User: The target is dipicolinate synthase subunit A from Clostridia, possibly just one domain of it.

Target sequence: MYRFLILGGDPRQLYMARFLKQAGHEISLYYETDLSFSLQEAMEHSHIILCPVPFTKDQKNIHSHNRLSGLEIKRFLQHLRQGHVLFGGNIPAAVKEHCVSAGVPFYDFMKMDEVACKNAVATAEGAIAEAISLSPMNLHQSNCLVTGWGRCAEALAAKLKGMDARVTVAGRCKDKLAHAFCHGYDTLLLEDLDPHIHTFDFIFNTIPAMVLDAPLAMGIQPDAVVIDIASAPGGVDFDTCRKHAVRAKLCPGLPGIYSPMTSARILCQAVMDHL

Starting minibinder: MSEEERRRLLREEAERLAAKLVEADDDDYGAIEQEIEETFGKFDLDEEEQEEFLAQIQAAIEEIRRRR

Predicted starting complex, target first:
């Protein structure tokens, strides 16, 4: 039995608290504004500190969905000491430096392959949900383009094929495209997209660099939907899409939005595997 | 650190990450995205500075591609 402190974040924190409590652990939840305890009291009581994914969005405060007061990183570090274990996503350098000097073990969810692999499925489902929400068309027998062939692209292509879409995978690496071909997808080199771009009803980008630039975006057919699930800087010229009335959206953080319970279970398993 | 030195270091980092992105295959993207996030923390970038840094990366990618 461990004593956990779960800080800030989003609904994933609530599900993590539920799962860990059901497993027989003691939970302190610093999530809502009507707390009966201080951060200091909760940290003094707890052994395992679960910070959110991402840890911070402003480099000053631990991220919270409601801008919860009392989560200043500098204040948090004052109470983080030997005997604690820290988990979080994209842990800032200043926090890691403190952990090293204070003898606090720390684990970054965003550097764990198992978390990335399992979250790719949730990301794929979220991308499809976004595409359906924006689209005047169904996916059934539609022409879908997926750019890239990493974990997210593989999961997404499989889900799209399961919905009877006609999937084309575009990338720059011929070996990766051969792997996609072996899974039954049509393939294109990114450099060869221009003569074909007008044929796609749905376009999903997973490459975190510009691939749907202004000339290419101008060729996208007017009813198409573009979903960019890559991290910053993304791969779509959204200004050009907007100017030409193409339905395009950058969709970060999909596992937390669409599948917070599943994402929380993945994170809890990762936590228990490192204890 | 002077503001001029800070801007120079950020520009150099943007050029380095752009070069990595141009040469990256699908297995490399996660690590490069993590390096971008680490730069935000290392230089204590606020939201506006993060957007500017991302734009610098994109501009550097376009420059590299133009030379080819």
């Amino acid at each position: 039995m461990y004593r956990f402190l779960i800080l800030g974040g989003d609904p994933r924190q609530l599900y993590m608290a539920r799962f860990l409590k059901q497993a027989g652990h003691e939970i302190s939840l610093y999530y809502e504004t009507d707390l009966s305890f201080s951060l200091q009291e909760a940290m003094e009581h707890s052994h395992i500190i679960l910070c959110p994914v991402p840890f911070t969005k402003d480099q000053k405060n631990i991220h919270s969905h409601n801008r919860l007061s009392g989560l200043e990183i500098k204040r948090f570090l004052q109470h983080l000491r030997q005997g604690h274990v820290l988990f979080g996503g994209n842990i800032p350098a200043a926090v890691k430096e403190h952990c090293v000097s204070a003898g606090v073990p720390f684990y970054d969810f965003m550097k764990m392959d198992e978390v990335a692999c399992k979250n790719a499925v949730a990301t794929a489902e979220g991308a499809i949900a976004e595409a359906i929400s924006l689209s005047p068309m169904n996916l059934h027998q539609s022409n879908c383009l997926v750019t890239g062939w990493g974990r997210c692209a593989e999961a997404l292509a499989a889900k799209l094929k399961g919905m009877d879409a006609r999937v084309t995978v575009a990338g720059r690496c011929k070996d990766k495209l051969a792997h996609a071909f072996c899974h039954g997808y049509d393939t294109l080199l990114l450099e060869d997209l221009d003569p074909h771009i007008h044929t796609f009803d749905f376009i999903f980008n997973t490459i975190p660099a510009m691939v749907l630039d202004a000339p290419l975006a101008m060729g996208i057919q007017p009813d198409a939907v573009v979903i960019d699930i890559a991290s910053a800087p993304g791969g779509v010229d959204f200004d050009t899409c907007r100017k030409h009335a193409v339905r395009a959206k950058l969709c970060p953080g999909l596992p937390g939005i669409y599948s917070p319970m599943t994402s929380a279970r993945i994170l809890c398993q990762a936590v228990m595997d490192h204890l | 650190m002077s503001e001029e030195e800070r801007r120079r270091l950020l520009r150099e980092e943007a050029e380095r990450l752009a070069a990595k992105l141009v040469e990256a295959d699908d297995d490399d993207y996660g690590a490069i995205e993590q390096e971008i996030e680490e730069t935000f923390g290392k230089f204590d970038l606020d939201e506006e500075e993060q957007e500017e840094f991302l734009a610098q990366i994109q501009a550097a990618i376009e420059e590299i591609r133009r030379r080819r």

All structures and outcomes here come from computational prediction, and none has been tested experimentally.

What does Leu54Asn do, in the binder's third helix? Leu54 has no assignable contacts, since the starting design cannot be reliably placed on the target.

Expert: The modelled interface improves greatly, and this variant becomes the parent sequence. Asn54 rests against target Ala232 and Pro233. A compact polar side chain may suit this loop, with its backbone groups, better than a bulkier hydrophobic one.

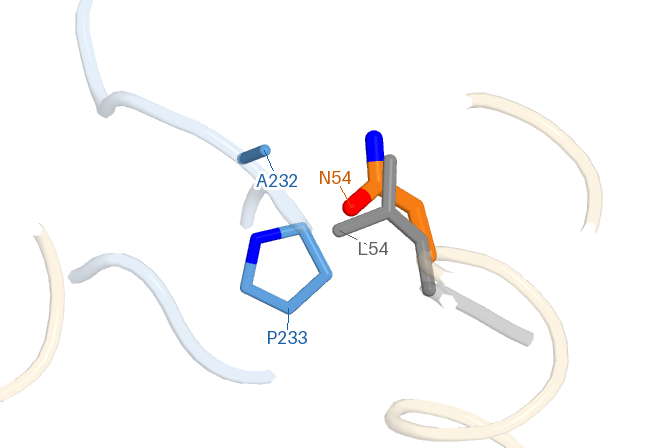
Leu54Asn beside target Ala232 and Pro233, with the old side chain gray, the new one orange and target residues blue. The close-ups each come from a single predicted structure, whose polar contacts are dashed; some don't hold up in repeat predictions, and the text doesn't count them.

User: What about Ile36Val in the second helix, where Ile36 lies against target Ala232?

Expert: The predicted effect is neutral, so the parent sequence stays. Valine, one carbon smaller, only grazes Ala232, suggesting that close contact here matters little.

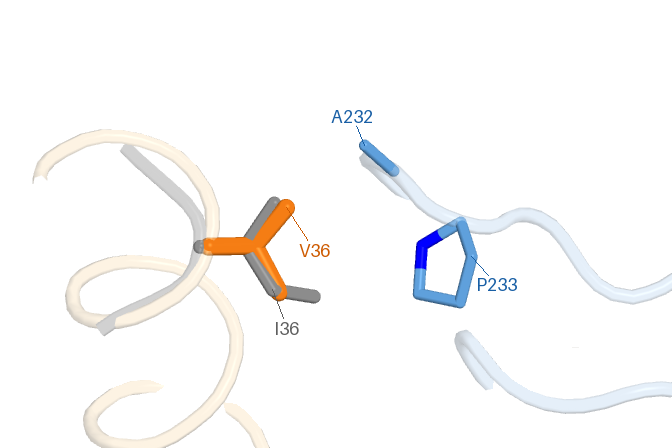
Ile36Val with target Ala232 and Pro233.

User: And Glu37Leu/Arg65Tyr? Glu37 contacts target Asn90, while Arg65, in the third helix, hydrogen-bonds to the backbone of target Met210.

Expert: The modelled interface deteriorates sharply, and the pair is dropped. The binder loses its defined position. Both mutations trade a flexible charged side chain for a more hydrophobic one near polar groups, and either could be responsible.

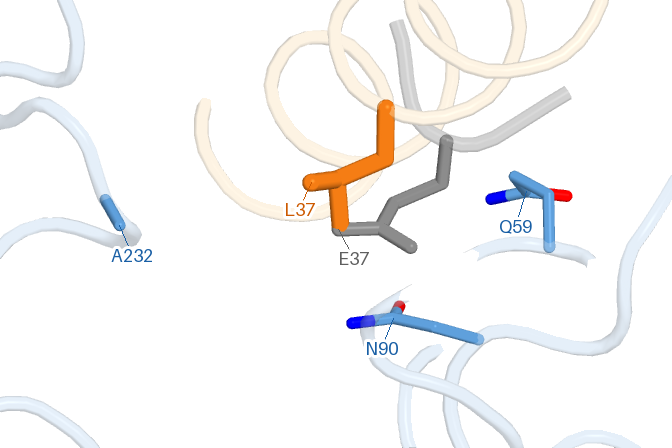
Glu37Leu with target Gln59, Asn90 and Ala232.

User: Gln34, in the second helix, leans on target Lys111. How does Gln34Asp fare?

Expert: There is little predicted change, and Gln34 stays. Aspartate adds a salt bridge to Lys111, but binder Ile36 and Ile57 lose contact with target Ala232 and Pro233, which may cancel the gain.

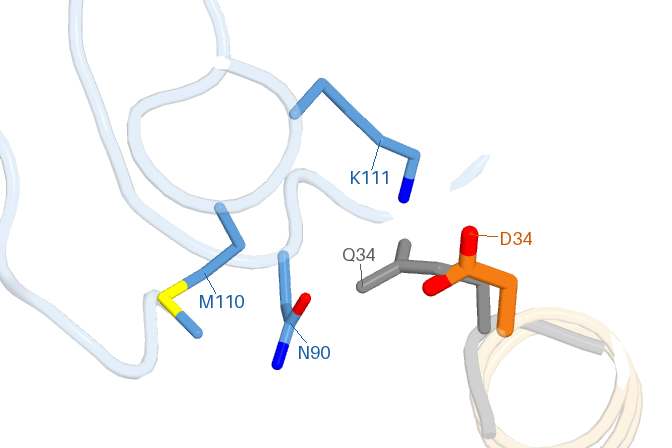
Gln34Asp with target Asn90, Met110 and Lys111.

User: What happens with Gly41Ala? This second-helix glycine just brushes target Gln59.

Expert: The predicted effect is strongly negative, so glycine is kept. No dependable binding arrangement remains. Such a faint contact hardly explains this, though a methyl group might crowd the site or disfavor a backbone shape that glycine allows.

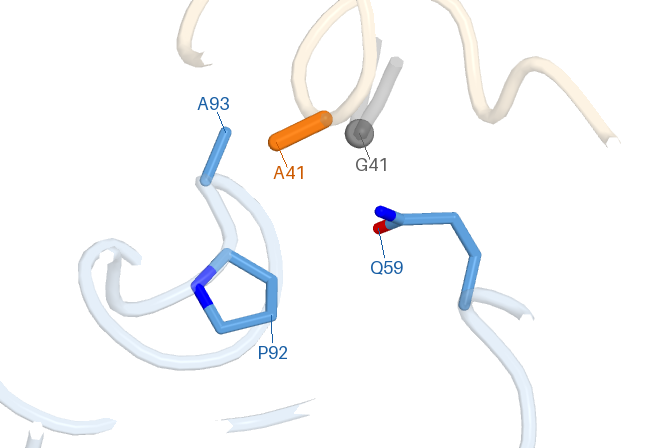
Gly41Ala with target Gln59, Pro92 and Ala93.

User: And Gln58Arg, in the third helix? Gln58 hydrogen-bonds to the backbone of target Met210, Pro233 and Gly234, and lies against the first two.

Expert: The modelled interface improves substantially, making this the parent sequence. Arg58 keeps only the bond and packing with Pro233. Binder Asp26 gains contact with target Gly150, while binder Glu33 loses its Pro208 contact and a hydrogen bond to Ser231, and Asn54 leaves Ala232. These contacts do not readily explain the gain.

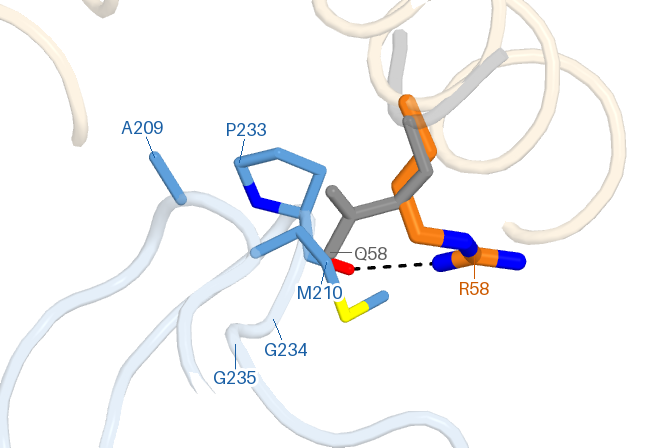
Gln58Arg with target Ala209, Met210, Pro233 and Gly234.

User: Leu45, in a binder loop, skims target Asp58 and Gln59. What does Leu45Tyr do?

Expert: Its predicted effect is heavily negative, and Leu45 remains. The binder's placement becomes uncertain. Leucine's light contacts offer little explanation, but it may support the binder's own loop in a way that tyrosine cannot.

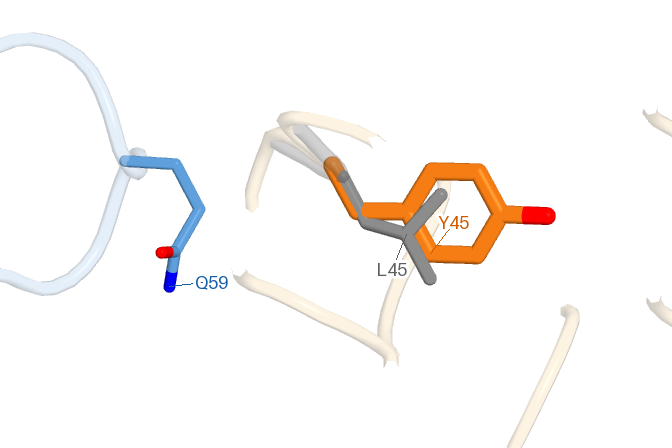
Leu45Tyr near target Gln59, with the variant superimposed on the parent's pose.

User: What about Glu47Asp/Ile57Val, both in the third helix? Binder Glu47 sits against target Lys57, and binder Ile57 against target Pro233.

Expert: The modelled interface deteriorates severely, so neither is retained. The complex has no trustworthy arrangement. Each side chain loses a carbon and may fall short of its partner, but their effects cannot be separated.

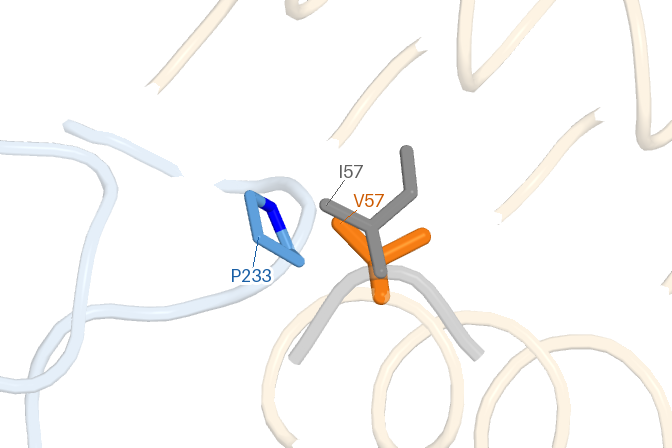
Ile57Val with target Pro233.

User: Gln50, on that same helix, hydrogen-bonds to the backbone of target Lys57. How does Gln50Thr turn out?

Expert: The predicted effect is negative, and glutamine stays. Thr50 makes no lasting contact, probably because it is too short. Binder Glu33 gains contacts with target Pro208 and Ser231, but binder Ala24, Asp26 and Glu37 lose theirs with Arg172, Gly150 and Asn90.

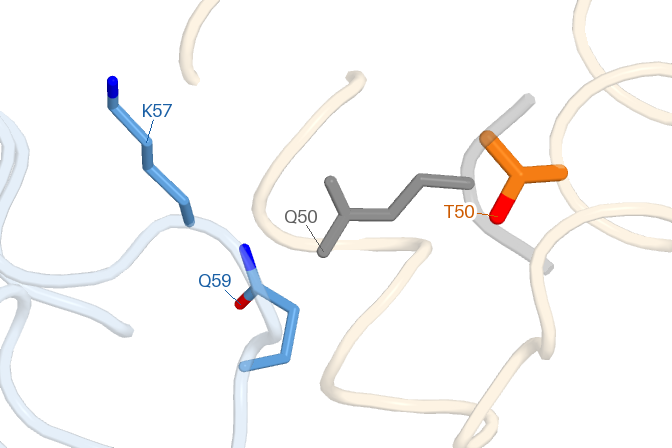
Gln50Thr with target Lys57 and Gln59.

User: And Glu38Asp? Glu38, in the second helix, only just reaches target Lys96 and Lys111.

Expert: The modelled interface is essentially unchanged, and the parent sequence stands. Asp38 keeps the charge and a faint contact with Lys96 alone, so the position seems peripheral.

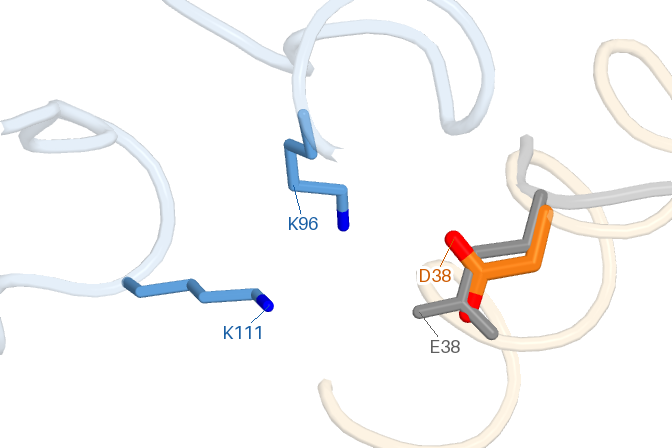
Glu38Asp with target Lys96 and Lys111.

User: What does Leu45Gln/Arg65Lys do? Leu45 lightly contacts target Asp58 and Gln59, and Arg65 bonds to target Met210's backbone.

Expert: The predicted effect is very negative, and both are discarded. Gln45 keeps the light contacts, but Lys65 loses the hydrogen bond. Binder contacts with target Gly150, Ser231 and Asn90 are lost, while others form with Pro208 and Ala232. Losing arginine's longer reach or leucine's hydrophobic support could each contribute.

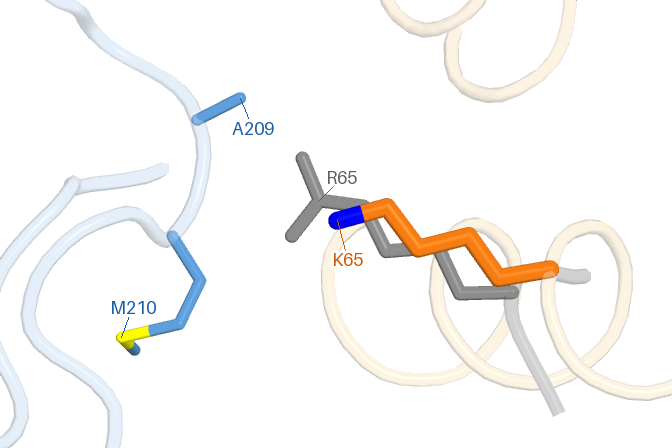
Arg65Lys with target Ala209 and Met210.

User: How about Arg58Asn/Glu62Gln? Arg58 contacts target Pro233 and bonds to its backbone, while Glu62, a helical turn away, has no consistent partner.

Expert: The modelled interface improves, and the parent sequence takes both mutations. Asn58 hydrogen-bonds to the backbone of target Met210, Pro233 and Gly234 and nestles against Met210 and Pro233. Gln62 also meets Met210, and Asn54 regains target Ala232. Removing a negative charge near target Asp213 may help, but neither mutation is isolated. Gln58 bonded to the same residues and fared worse than arginine, so those bonds cannot be the whole explanation.

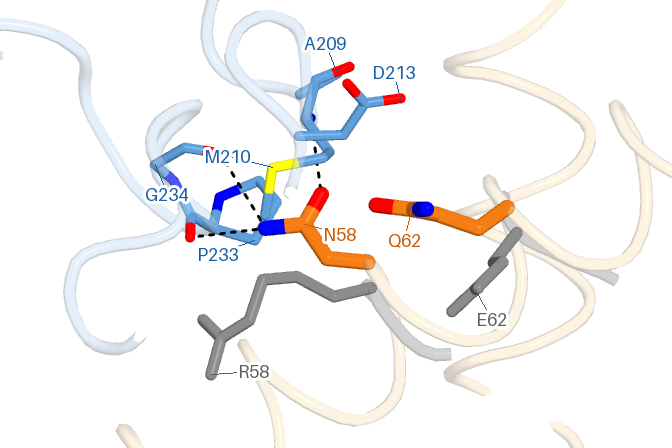
Arg58Asn/Glu62Gln with target Met210, Asp213, Pro233 and Gly234.

User: Glu33, in the second helix, lies against target Ser231 and hydrogen-bonds to it. What happens with Glu33Asp?

Expert: The modelled interface deteriorates drastically, so glutamate is kept. The binder no longer settles in a clear position. With the charge unchanged, the likely problem is that aspartate holds its carboxylate short of the serine.

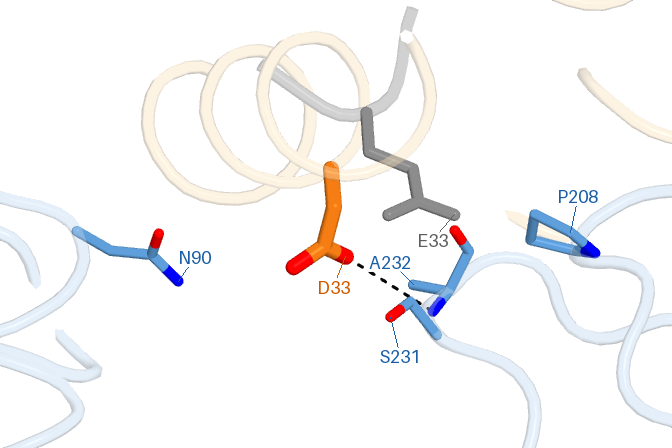
Glu33Asp with target Pro208, Ser231 and Ala232.

User: And Glu33Val/Arg65Phe, which replaces the residues bonding to target Ser231 and Met210?

Expert: The predicted effect is negative, and the pair is set aside. Val33 touches target Pro208 and Ser231 without a hydrogen bond, and Phe65 finds no regular partner. Binder Leu21 gains target Ala209, while Glu37 and Asn54 lose Asn90 and Ala232. Either missing bond could matter, although the binder still docks, perhaps helped by valine's packing.

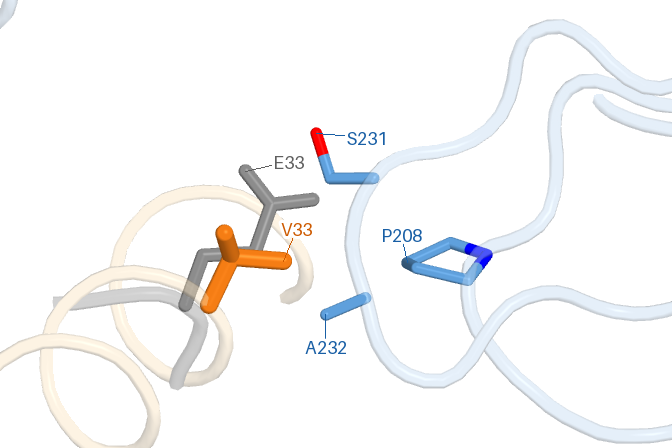
Glu33Val with target Pro208, Ser231 and Ala232.

User: What does Glu23Asp do in the first helix? Glu23's backbone hydrogen-bonds to target Arg172.

Expert: The predicted effect is negligible, leaving the parent sequence as it is. Asp23 makes the same bond, which presumably depends little on side-chain length.

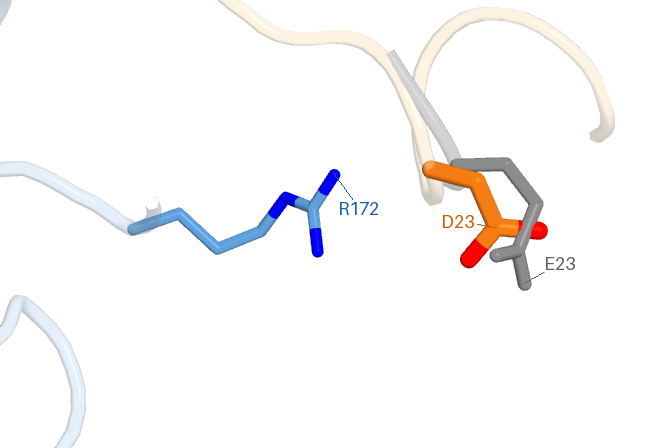
Glu23Asp with target Arg172.

User: And Ala24Lys/Asn54Ser? Ala24, in a loop, also bonds through its backbone to target Arg172, and Asn54 contacts target Ala232 and Pro233.

Expert: The modelled interface deteriorates, and neither is adopted. Lys24 keeps the backbone bond, Ser54 touches only Pro233, and binder Leu21 gains target Ala209. Serine may be too small, or lysine's charge may be unwelcome near Arg172.

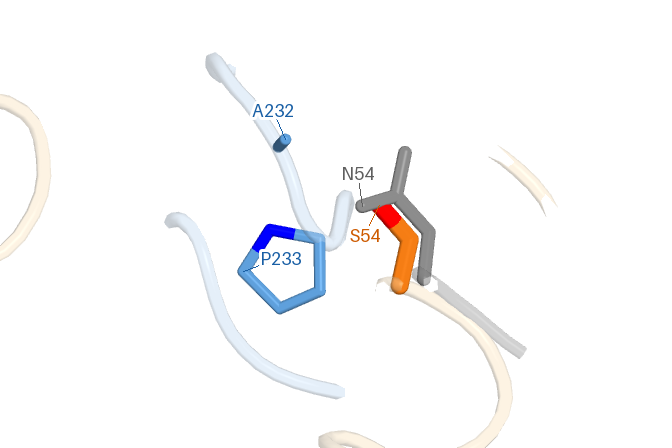
Asn54Ser with target Ala232 and Pro233.

User: Which design is best overall?

Expert: The one carrying Leu54Asn/Gln58Asn/Glu62Gln relative to the start. Its modelled interface is far better and is predicted with confidence.

Final sequence: MSEEERRRLLREEAERLAAKLVEADDDDYGAIEQEIEETFGKFDLDEEEQEEFNAQINAAIQEIRRRR

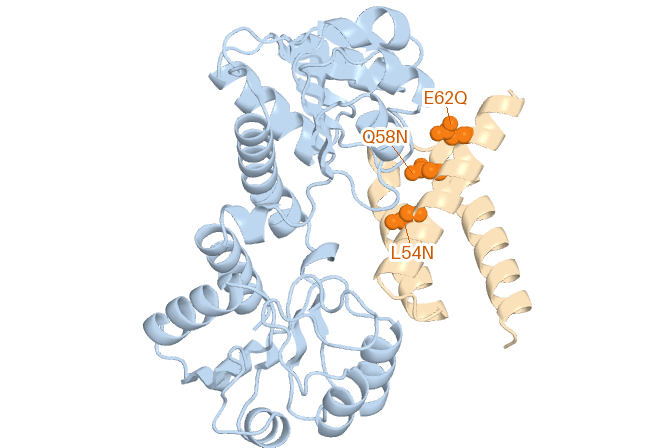
The final complex, with the target pale blue, the binder pale orange and side chains that differ from the start as orange spheres.

User: What does this target want from a binder?

Expert: The predictions favor a close fit to the target loops around Ile207 to Met210 and Ser231 to Gly234. On the binder's third helix, that means a compact amide at 54, Asn58 paired with neutral Gln62, and hydrophobic Ile57 and Ile61 against target Pro233 and Ala209. Long polar side chains are favored for reaching hydrogen-bond partners: Glu33 to target Ser231, Gln50 to the backbone of target Lys57, and probably Arg65 to that of Met210, though Arg65 is only ever changed alongside another residue.

Further contacts come from binder Tyr29 on target Ile207 and Pro208, Asp26 on Trp149 and Gly150, Asp27's salt bridge to Lys176, and the backbone of binder residues 23 and 24 with Arg172. Binder Leu21, Glu37 and Glu47 meet target Pro233, Asn90 and Lys57, respectively.

Conservative changes at binder positions 23, 34, 36 and 38 appear tolerated. The predictions argue against shortening Glu33 or Gln50, shortening Glu47 and Ile57 together, and replacing Gly41 or Leu45, however slight the contacts of those two look.